# Reshaping a nanobody around a target phenylalanine

A phenylalanine at the end of a helix sits in the middle of this site on a Thermotogae FMN-binding flavin reductase domain protein. Every structure and outcome here is a computational prediction, and none comes from an assay.

Target: MDYEAMFKITYGMYVVTSETNGKKNGQIANVVFQVVAEPPTIAICINKQNLTHDFIQKSKVFGVSVLSQDTPLKLIGHFGFKSGRELDKFNDINHKIGVTGVPLLEDHCVANLEAKVVNAVDVGTHVVGYVKKVL

Starting nanobody: EVQLVESGGGLVQAGGSLRLFCAASGFTVSSYDMAWLRQAPGKRREWVALIFSNGNTFYADSVKDRFTISRDNAKNTVSLQMNSLKPEDTAIYFCARKSGDEGMLWGQGTQVTVSS

The predicted pose of the binder on its target:
Amino acid sequence: MDYEAMFKITYGMYVVTSETNGKKNGQIANVVFQVVAEPPTIAICINKQNLTHDFIQKSKVFGVSVLSQDTPLKLIGHFGFKSGRELDKFNDINHKIGVTGVPLLEDHCVANLEAKVVNAVDVGTHVVGYVKKVL
Amino acid sequence: EVQLVESGGGLVQAGGSLRLFCAASGFTVSSYDMAWLRQAPGKRREWVALIFSNGNTFYADSVKDRFTISRDNAKNTVSLQMNSLKPEDTAIYFCARKSGDEGMLWGQGTQVTVSS
């Protein structure tokens, strides 16, 4: 297999968030894409070991904050490498609560989306979700 | 057994270069997001560079265009090439792996000292 071709795939930078029972979490995600335009439907890819996966499985809702190009490395490291099992990732992060209850970033992002899970596919280490936009 | 071991630190004159290496065992570096962080005396540990499993790299503003993070999948290593070193780059440098939501896996660090 030509693994060089796989490195040519382009990715965005996002924070995927969720909430359950008053607890919030979020993580960096590189795999967020639109599946169909009508109804507005996106897919996300989340590692099954991540706390955000567990929150999404329980609440069936998630948020997506589309990060801007100038996002500081500290923010990327915070959501990308730290565990929400060890700390509340949102204590020192400007955010708002969406209509679904999910946290949405207010800094360093160009857009926020909220979604409900309508389907999920287990692909081994990860789950790929297909969702309709709530708003 | 999952382990990270840093090497390549040392004393270097300002304007010089060093290359740090992080040898991983018990996992494949290309399957994980990896990072270099550093801690100067009396300061908090700070992020230096990230490499995501998809190959995308990100840098702190203070090291951008001077430092390069890379990985060698055949040797199962992550490297940090550090050019145009400054005294403020003096720190213990740590290799880290994202450990999902089970915390971060750390190496023991390697000292870099930049003399003026």
């Amino acid at each position: 297999m030509d693994y060089e071709a796989m490195f040519k795939i382009t990715y965005g930078m996002y924070v995927v968030t969720s909430e359950t029972n008053g607890k919030k979490n979020g993580q960096i995600a590189n795999v967020v894409f639109q599946v169909v335009a009508e109804p507005p439907t996106i897919a996300i890819c989340i590692n099954k070991q991540n706390l955000t996966h567990d929150f999404i499985q329980k609440s069936k809702v998630f948020g997506v904050s589309v990060l801007s190009q100038d996002t500081p490395l500290k923010l990327i490291g915070h959501f990308g490498f730290k565990s929400g099992r060890e700390l509340d990732k949102f204590n020192d992060i400007n955010h708002k609560i969406g209509v679904t209850g999910v946290p949405l970033l207010e800094d360093h992002c160009v857009a926020n989306l909220e979604a409900k899970v309508v389907n999920a596919v287990d692909v081994g280490t990860h789950v790929v979700g297909y969702v309709k936009k709530v708003l | 057994e999952v382990q990270l071991v840093e090497s390549g630190g040392g004393l270097v004159q300002a304007g010089g270069s060093l290359r740090l290496f992080c040898a991983a065992s018990g996992f494949t570096v290309s399957s994980y997001d990896m990072a270099w962080l550093r801690q100067a005396p009396g300061k908090r540990r700070e992020w230096v560079a990230l490499i995501f499993s998809n190959g995308n790299t990100f840098y702190a503003d203070s090291v951008k265009d001077r430092f390069t993070i890379s990985r060698d999948n055949a040797k199962n290593t992550v490297s940090l090439q550090m050019n145009s070193l400054k005294p403020e780059d003096t720190a213990i440098y740590f290799c880290a792996r994202k450990s999902g939501d089970e915390g971060m896996l750390w190496g023991q660090g390697t000292q870099v000292t930049v003399s003026s």

Residues are numbered sequentially along each chain, not by an antibody scheme. The phenylalanine is target F81, surrounded by binder D33 and A35 (CDR1), W47 (framework), L50 (CDR2), and K98 and M104 (CDR3). To one side, CDR2 covers target Y11, M13, I28, L73 and I76. To the other, CDR3 meets polar loops carrying target N50, S83 and R85.

Each mutant is made from, and compared with, the best design so far, called the baseline. Swaps always refer to the binder and come in pairs, so neither partner can take sole credit or blame.

## The helix face and the CDR3 loop

L50→F/F58→W ranks worse than the starting design. Binder L50 lies against target L73, I76 and F81, and phenylalanine adds G77. Tryptophan covers target M13 and I76, just as F58 did. Both CDR2 side chains grow while reaching little new surface, which may mean crowding.

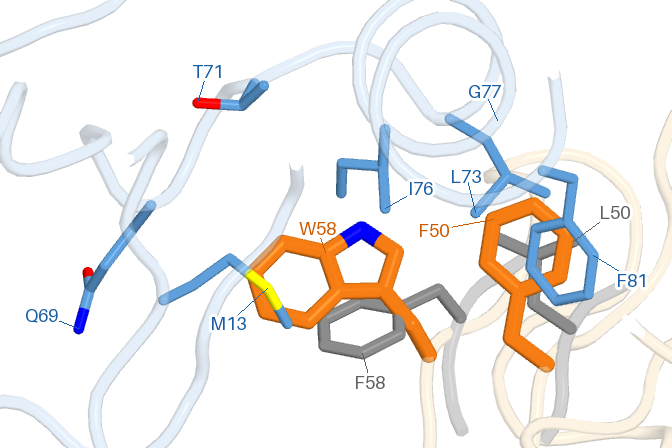
L50→F/F58→W near target M13, L73, I76, G77 and F81, with old side chains gray, new ones orange and target residues blue. Each close-up shows one of several predicted models, with close polar atoms joined by dashes; the discussion ignores those that don't recur across predictions.

With K98→Y/E102→T, predicted affinity is far lower, and the complex cannot be modelled reliably. Binder K98 had rested against target G80 and F81 and hydrogen-bonded to the G80 backbone, whereas E102 only grazed target S83, R85 and E86. Lysine offers a slender stem with a flexible donor at its tip, which a rigid ring probably cannot imitate.

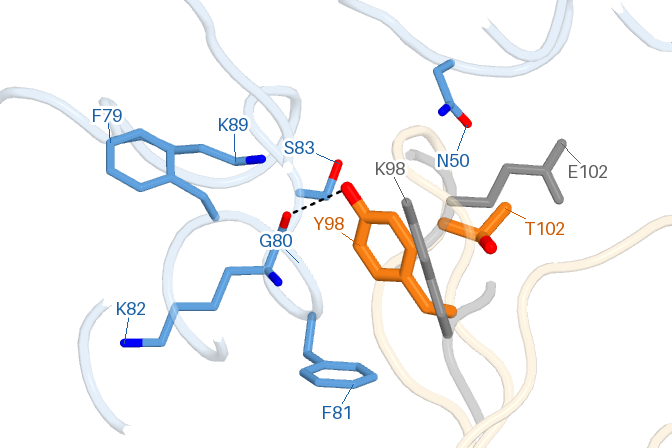
K98→Y/E102→T near target N50, G80, F81 and S83.

G100→D/D101→K ranks better and becomes the baseline. Binder D101 had a salt bridge to target R85, hydrogen bonds to L51, S83 and R85, and contact with N50. Its lysine replacement makes no persistent contact, and D100, like the glycine before it, only skims the target. These contacts do not explain the gain, though CDR3 may have rearranged.

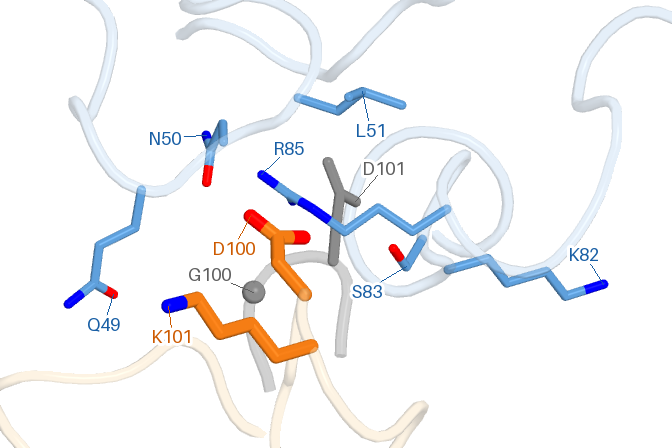
G100→D/D101→K near target N50, L51, S83 and R85, with the old binder laid onto the new pose.

L50→M/K98→I ranks far worse and yields no trustworthy pose. Both original side chains touched target F81, with L50 also meeting L73 and I76, and K98 meeting G80. The replacements are hydrophobic, but that appears insufficient here. Methionine is more flexible than leucine, and isoleucine lacks lysine's reach and charge.

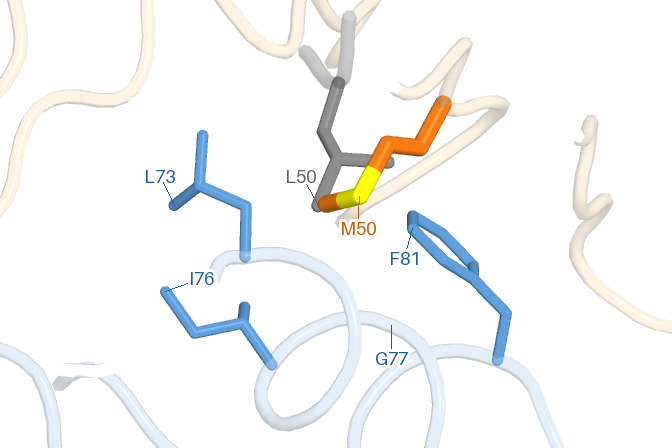
L50→M beside target L73, I76, G77 and F81.

Predicted affinity is also much lower for D33→T/D100→S, whose placement is uncertain. Binder D33 had bordered target F81, while D100 brushed Q49, N50, S83 and R85. Both swaps remove a negative charge, so altered electrostatics or loop shape could be responsible.

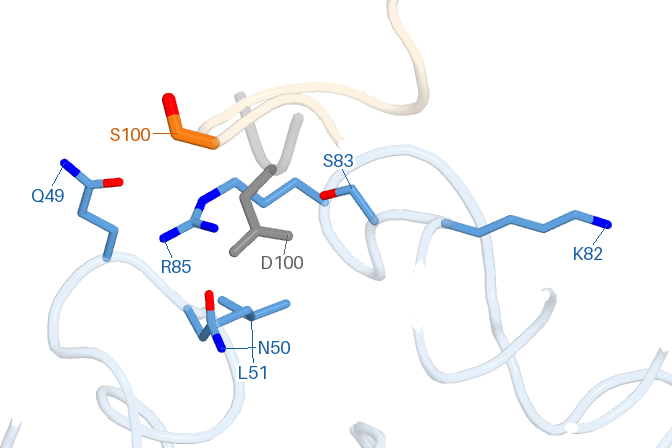
D100→S near target Q49, N50, S83 and R85, with the mutant laid onto the baseline pose.

## Around F81 and along CDR2

F58→Y/A96→Q ranks about level with the baseline, which stays. Tyrosine keeps target M13 but loses I76. Glutamine reaches target F81, which A96 did not, while binder M104 shifts from F81 to K82 and W47 trades K74 for K82. Contacts seem to be redistributed without net benefit.

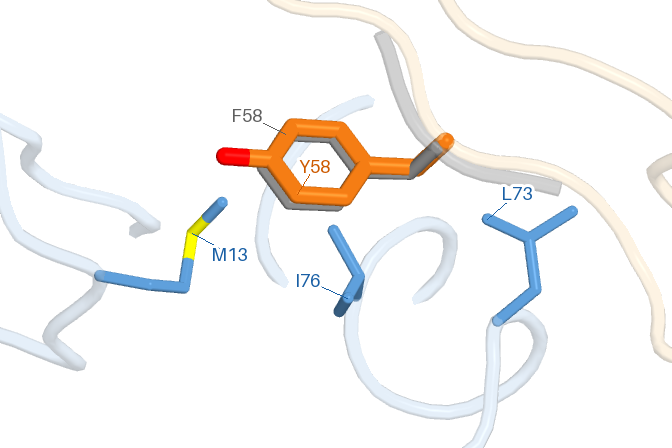
F58→Y beside target M13, L73 and I76.

M34→H/S99→R has higher predicted affinity and is carried forward. In CDR1, position 34 hardly meets target F81 before or after. In CDR3, S99 had no lasting contact, whereas arginine forms a salt bridge with target E86. That charge pairing is a plausible source of the gain, although histidine could contribute indirectly.

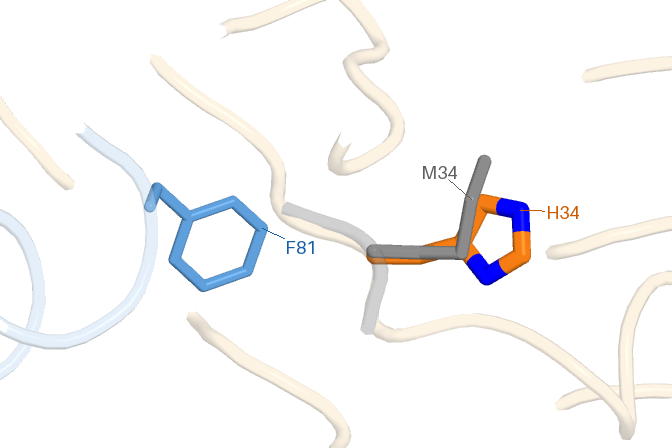
M34→H near target F81.

N54→S/F58→Y ranks worse. Binder N54 leaned on target Y11 and hydrogen-bonded to N30, and the shorter serine keeps only the Y11 contact. Y58 retains target M13 and I76. Since this tyrosine also appeared in a neutral pair, the missing hydrogen bond is the likelier cause.

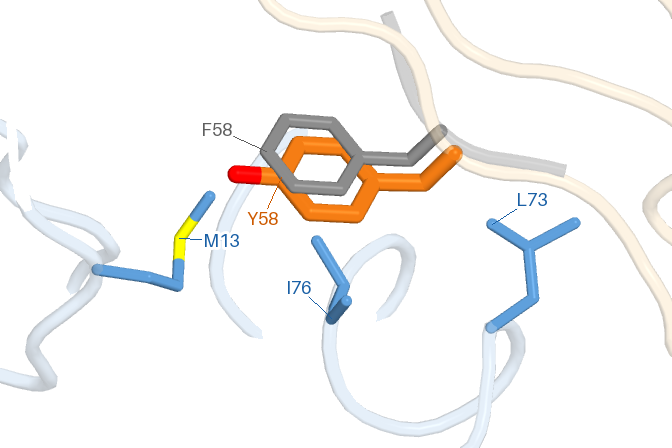
F58→Y next to target M13, L73 and I76.

L50→F/Y59→F lowers predicted affinity. F50 again adds target G77 to the leucine's contacts, but neighbouring binder F52 loses target M13. Position 59 stays marginal to target L73 with or without its hydroxyl. The larger ring at 50 may disturb the surrounding CDR2 packing.

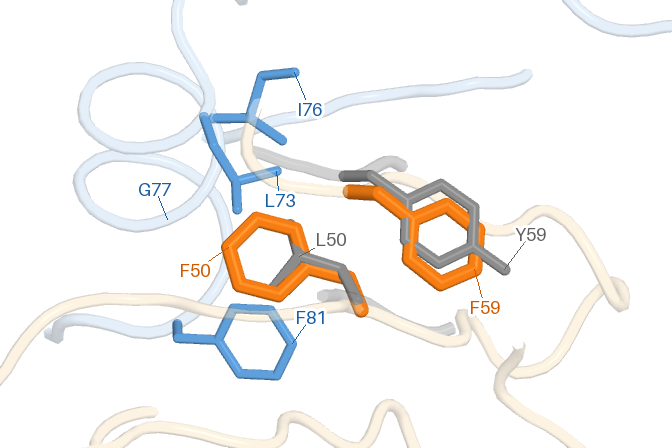
L50→F/Y59→F beside target L73, I76, G77 and F81.

## The polar loops and the hydrophobic flank

A35→L/E102→T ranks far worse, with no dependable model of the complex. In the current baseline, binder E102 fills much of the role D101 once had: it lies against target N50 and S83, hydrogen-bonds to the L51 backbone and forms a salt bridge with R85. Threonine has neither its charge nor its length. Leucine may also be too large for the spot where A35 touched target F81.

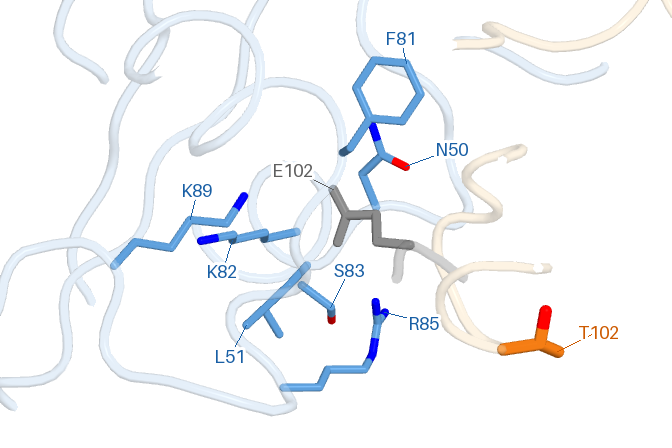
E102→T near target N50, L51, S83 and R85, with the mutant laid onto the baseline pose.

Predicted affinity rises with N56→Q/F58→R, the new baseline. Binder N56 scarcely reached target Y11, but the longer glutamine settles against it. Arginine preserves the phenylalanine's contacts with target M13 and I76. Its hydrocarbon stem can presumably cover them while its charged tip stays in water, so an aromatic ring is not required.

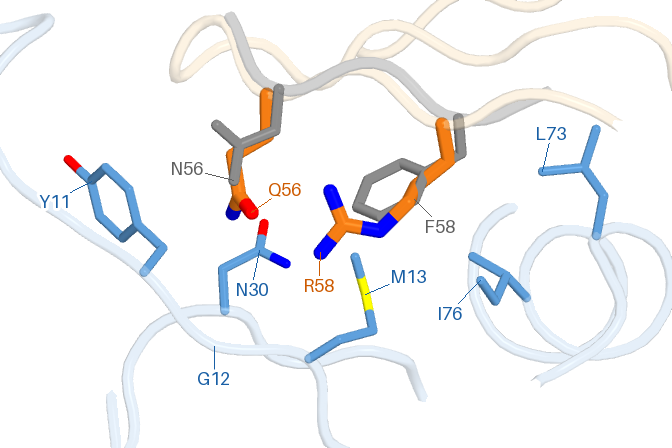
N56→Q/F58→R near target Y11, M13, N30 and I76.

R58→H/D100→P ranks worse. The shorter histidine holds target M13 but loses I76. Where D100 only grazed the target, proline meets Q49 and makes a backbone hydrogen bond to R85. However, binder K101 loses its own backbone bond to R85, and E102 loses target N50 and its bond to L51. Proline's constrained backbone may gain local contacts at its neighbours' expense.

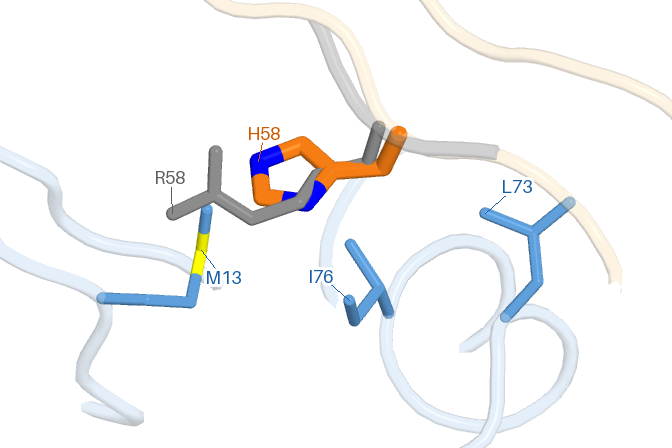
R58→H beside target M13, L73 and I76.

For D100→G/E102→G, predicted affinity is lower. Position 100 remains peripheral, but removing the E102 side chain removes its salt bridge to target R85, its bond to L51 and its packing with N50 and S83. Binder G103 also loses a backbone hydrogen bond with target F81. Besides deleting an anchor, the glycines probably loosen the loop.

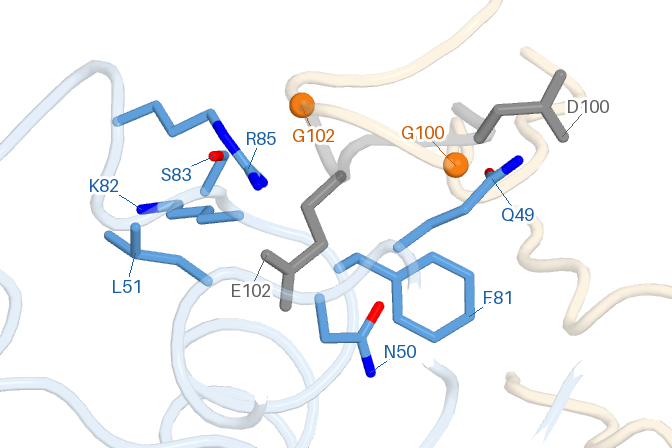
D100→G/E102→G near target N50, L51, F81, S83 and R85.

## Backbone contacts and the CDR2 tip

D33→H/G103→E ranks much worse. Histidine still touches target F81, as D33 did, but E103 gives up the glycine's backbone bond to F81 and merely brushes the like-charged E86. Binder K98 and K101 lose their bonds to target G80 and R85. Gains elsewhere, including a bond from binder Q56 to target N30, do not compensate. Glycine may permit a close approach that glutamate prevents.

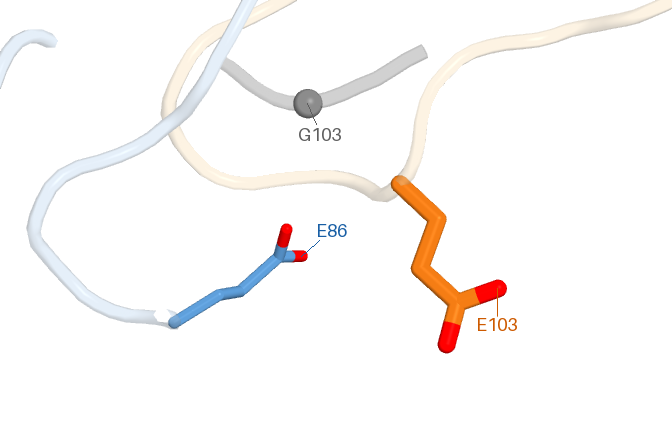
G103→E near target E86, with the old binder laid onto the new pose.

R58→W/E102→D ranks below the baseline. Tryptophan meets target M13 and I76 as arginine did, and aspartate keeps the glutamate's contacts, including the R85 salt bridge. The hydrogen bond to target N30 passes from binder N54 to Q56. Such similar contacts leave the decline unexplained.

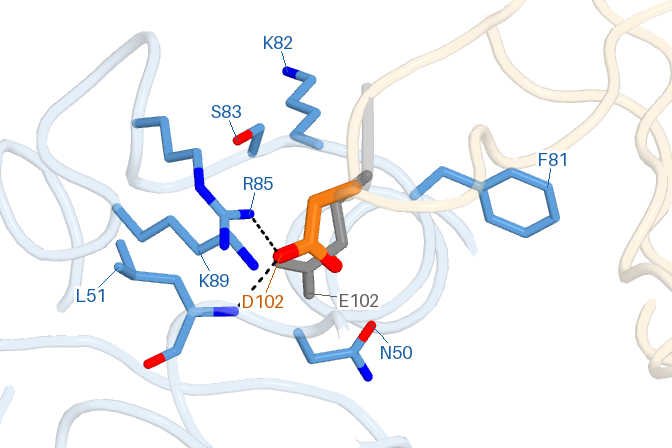
E102→D near target N50, L51, S83 and R85.

Predicted affinity drops steeply with L50→Y/K98→F, and no reliable pose emerges. Rings replace both the leucine against target L73, I76 and F81 and the lysine against G80 and F81. Phenylalanine cannot donate the hydrogen bond to G80, and the added bulk may leave too little room for target F81.

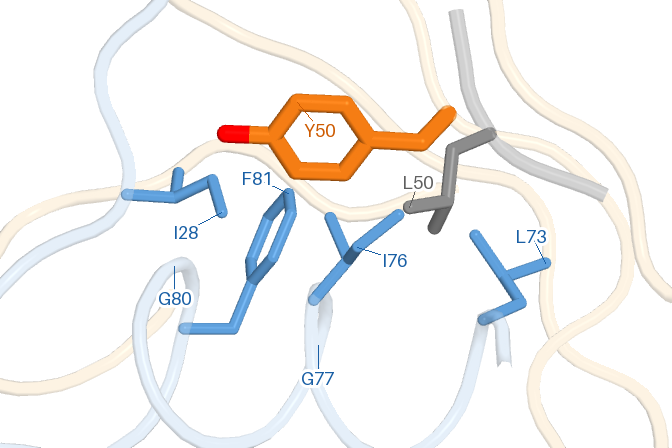
L50→Y beside target L73, I76, G77, G80 and F81.

L50→F/N54→P ranks far worse. F50 once more adds target G77 to the leucine's contacts. Proline touches target Y11 and N30 but cannot make the asparagine's hydrogen bond. Binder Q56 gains a bond to the target Y11 backbone, while W47 loses K74 and G103 loses its bond with F81. The disturbance thus seems to spread beyond CDR2.

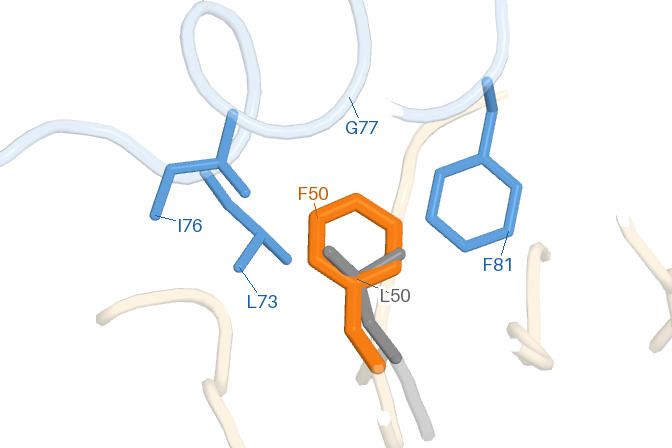
L50→F against target L73, I76, G77 and F81.

## What this target wants

The best design carries M34→H/N56→Q/F58→R/S99→R/G100→D/D101→K. It ranks far better than the start, and its interface is predicted with confidence.

Best design: EVQLVESGGGLVQAGGSLRLFCAASGFTVSSYDHAWLRQAPGKRREWVALIFSNGQTRYADSVKDRFTISRDNAKNTVSLQMNSLKPEDTAIYFCARKRDKEGMLWGQGTQVTVSS

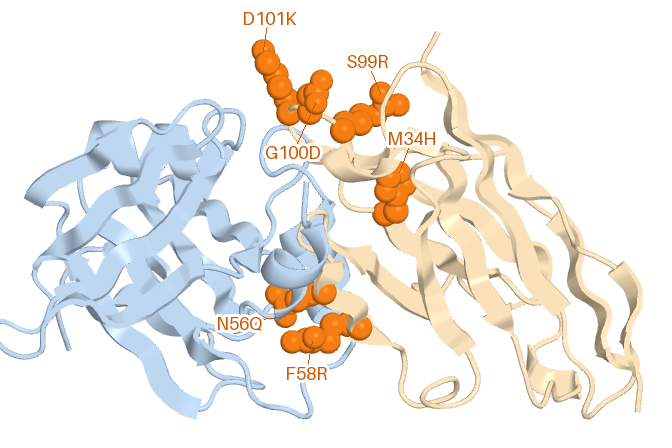
The final complex, with the target pale blue, the binder pale orange and side chains that differ from the start as orange spheres.

The predictions favor keeping the enclosure around target F81, formed by binder D33, A35, W47, L50, K98 and M104. That means a small side chain at 35, a compact hydrophobic one at 50, and lysine at 98 to reach the target G80 backbone. Every mutant that changed 33, 35, 50 or 98 ranked worse, though always with a second swap present.

Along CDR2, they favor F52 over target M13, I28 and I76, asparagine at 54 to hydrogen-bond with N30, and the pairing of Q56 against Y11 with R58 across M13 and I76.

In CDR3, they favor D100 with K101, glutamate at 102 facing target R85 and the L51 backbone, and glycine at 103 beside F81. R99 arrived together with H34 in a beneficial pair, but its salt bridge to target E86 is not among the final model's steady contacts.

The predictions argue against aromatic rings at 50 or 98, tryptophan at 58, proline at 54 or 100, and removing the acid at 102. Added contacts tend not to help when the hydrogen bonds around them are lost.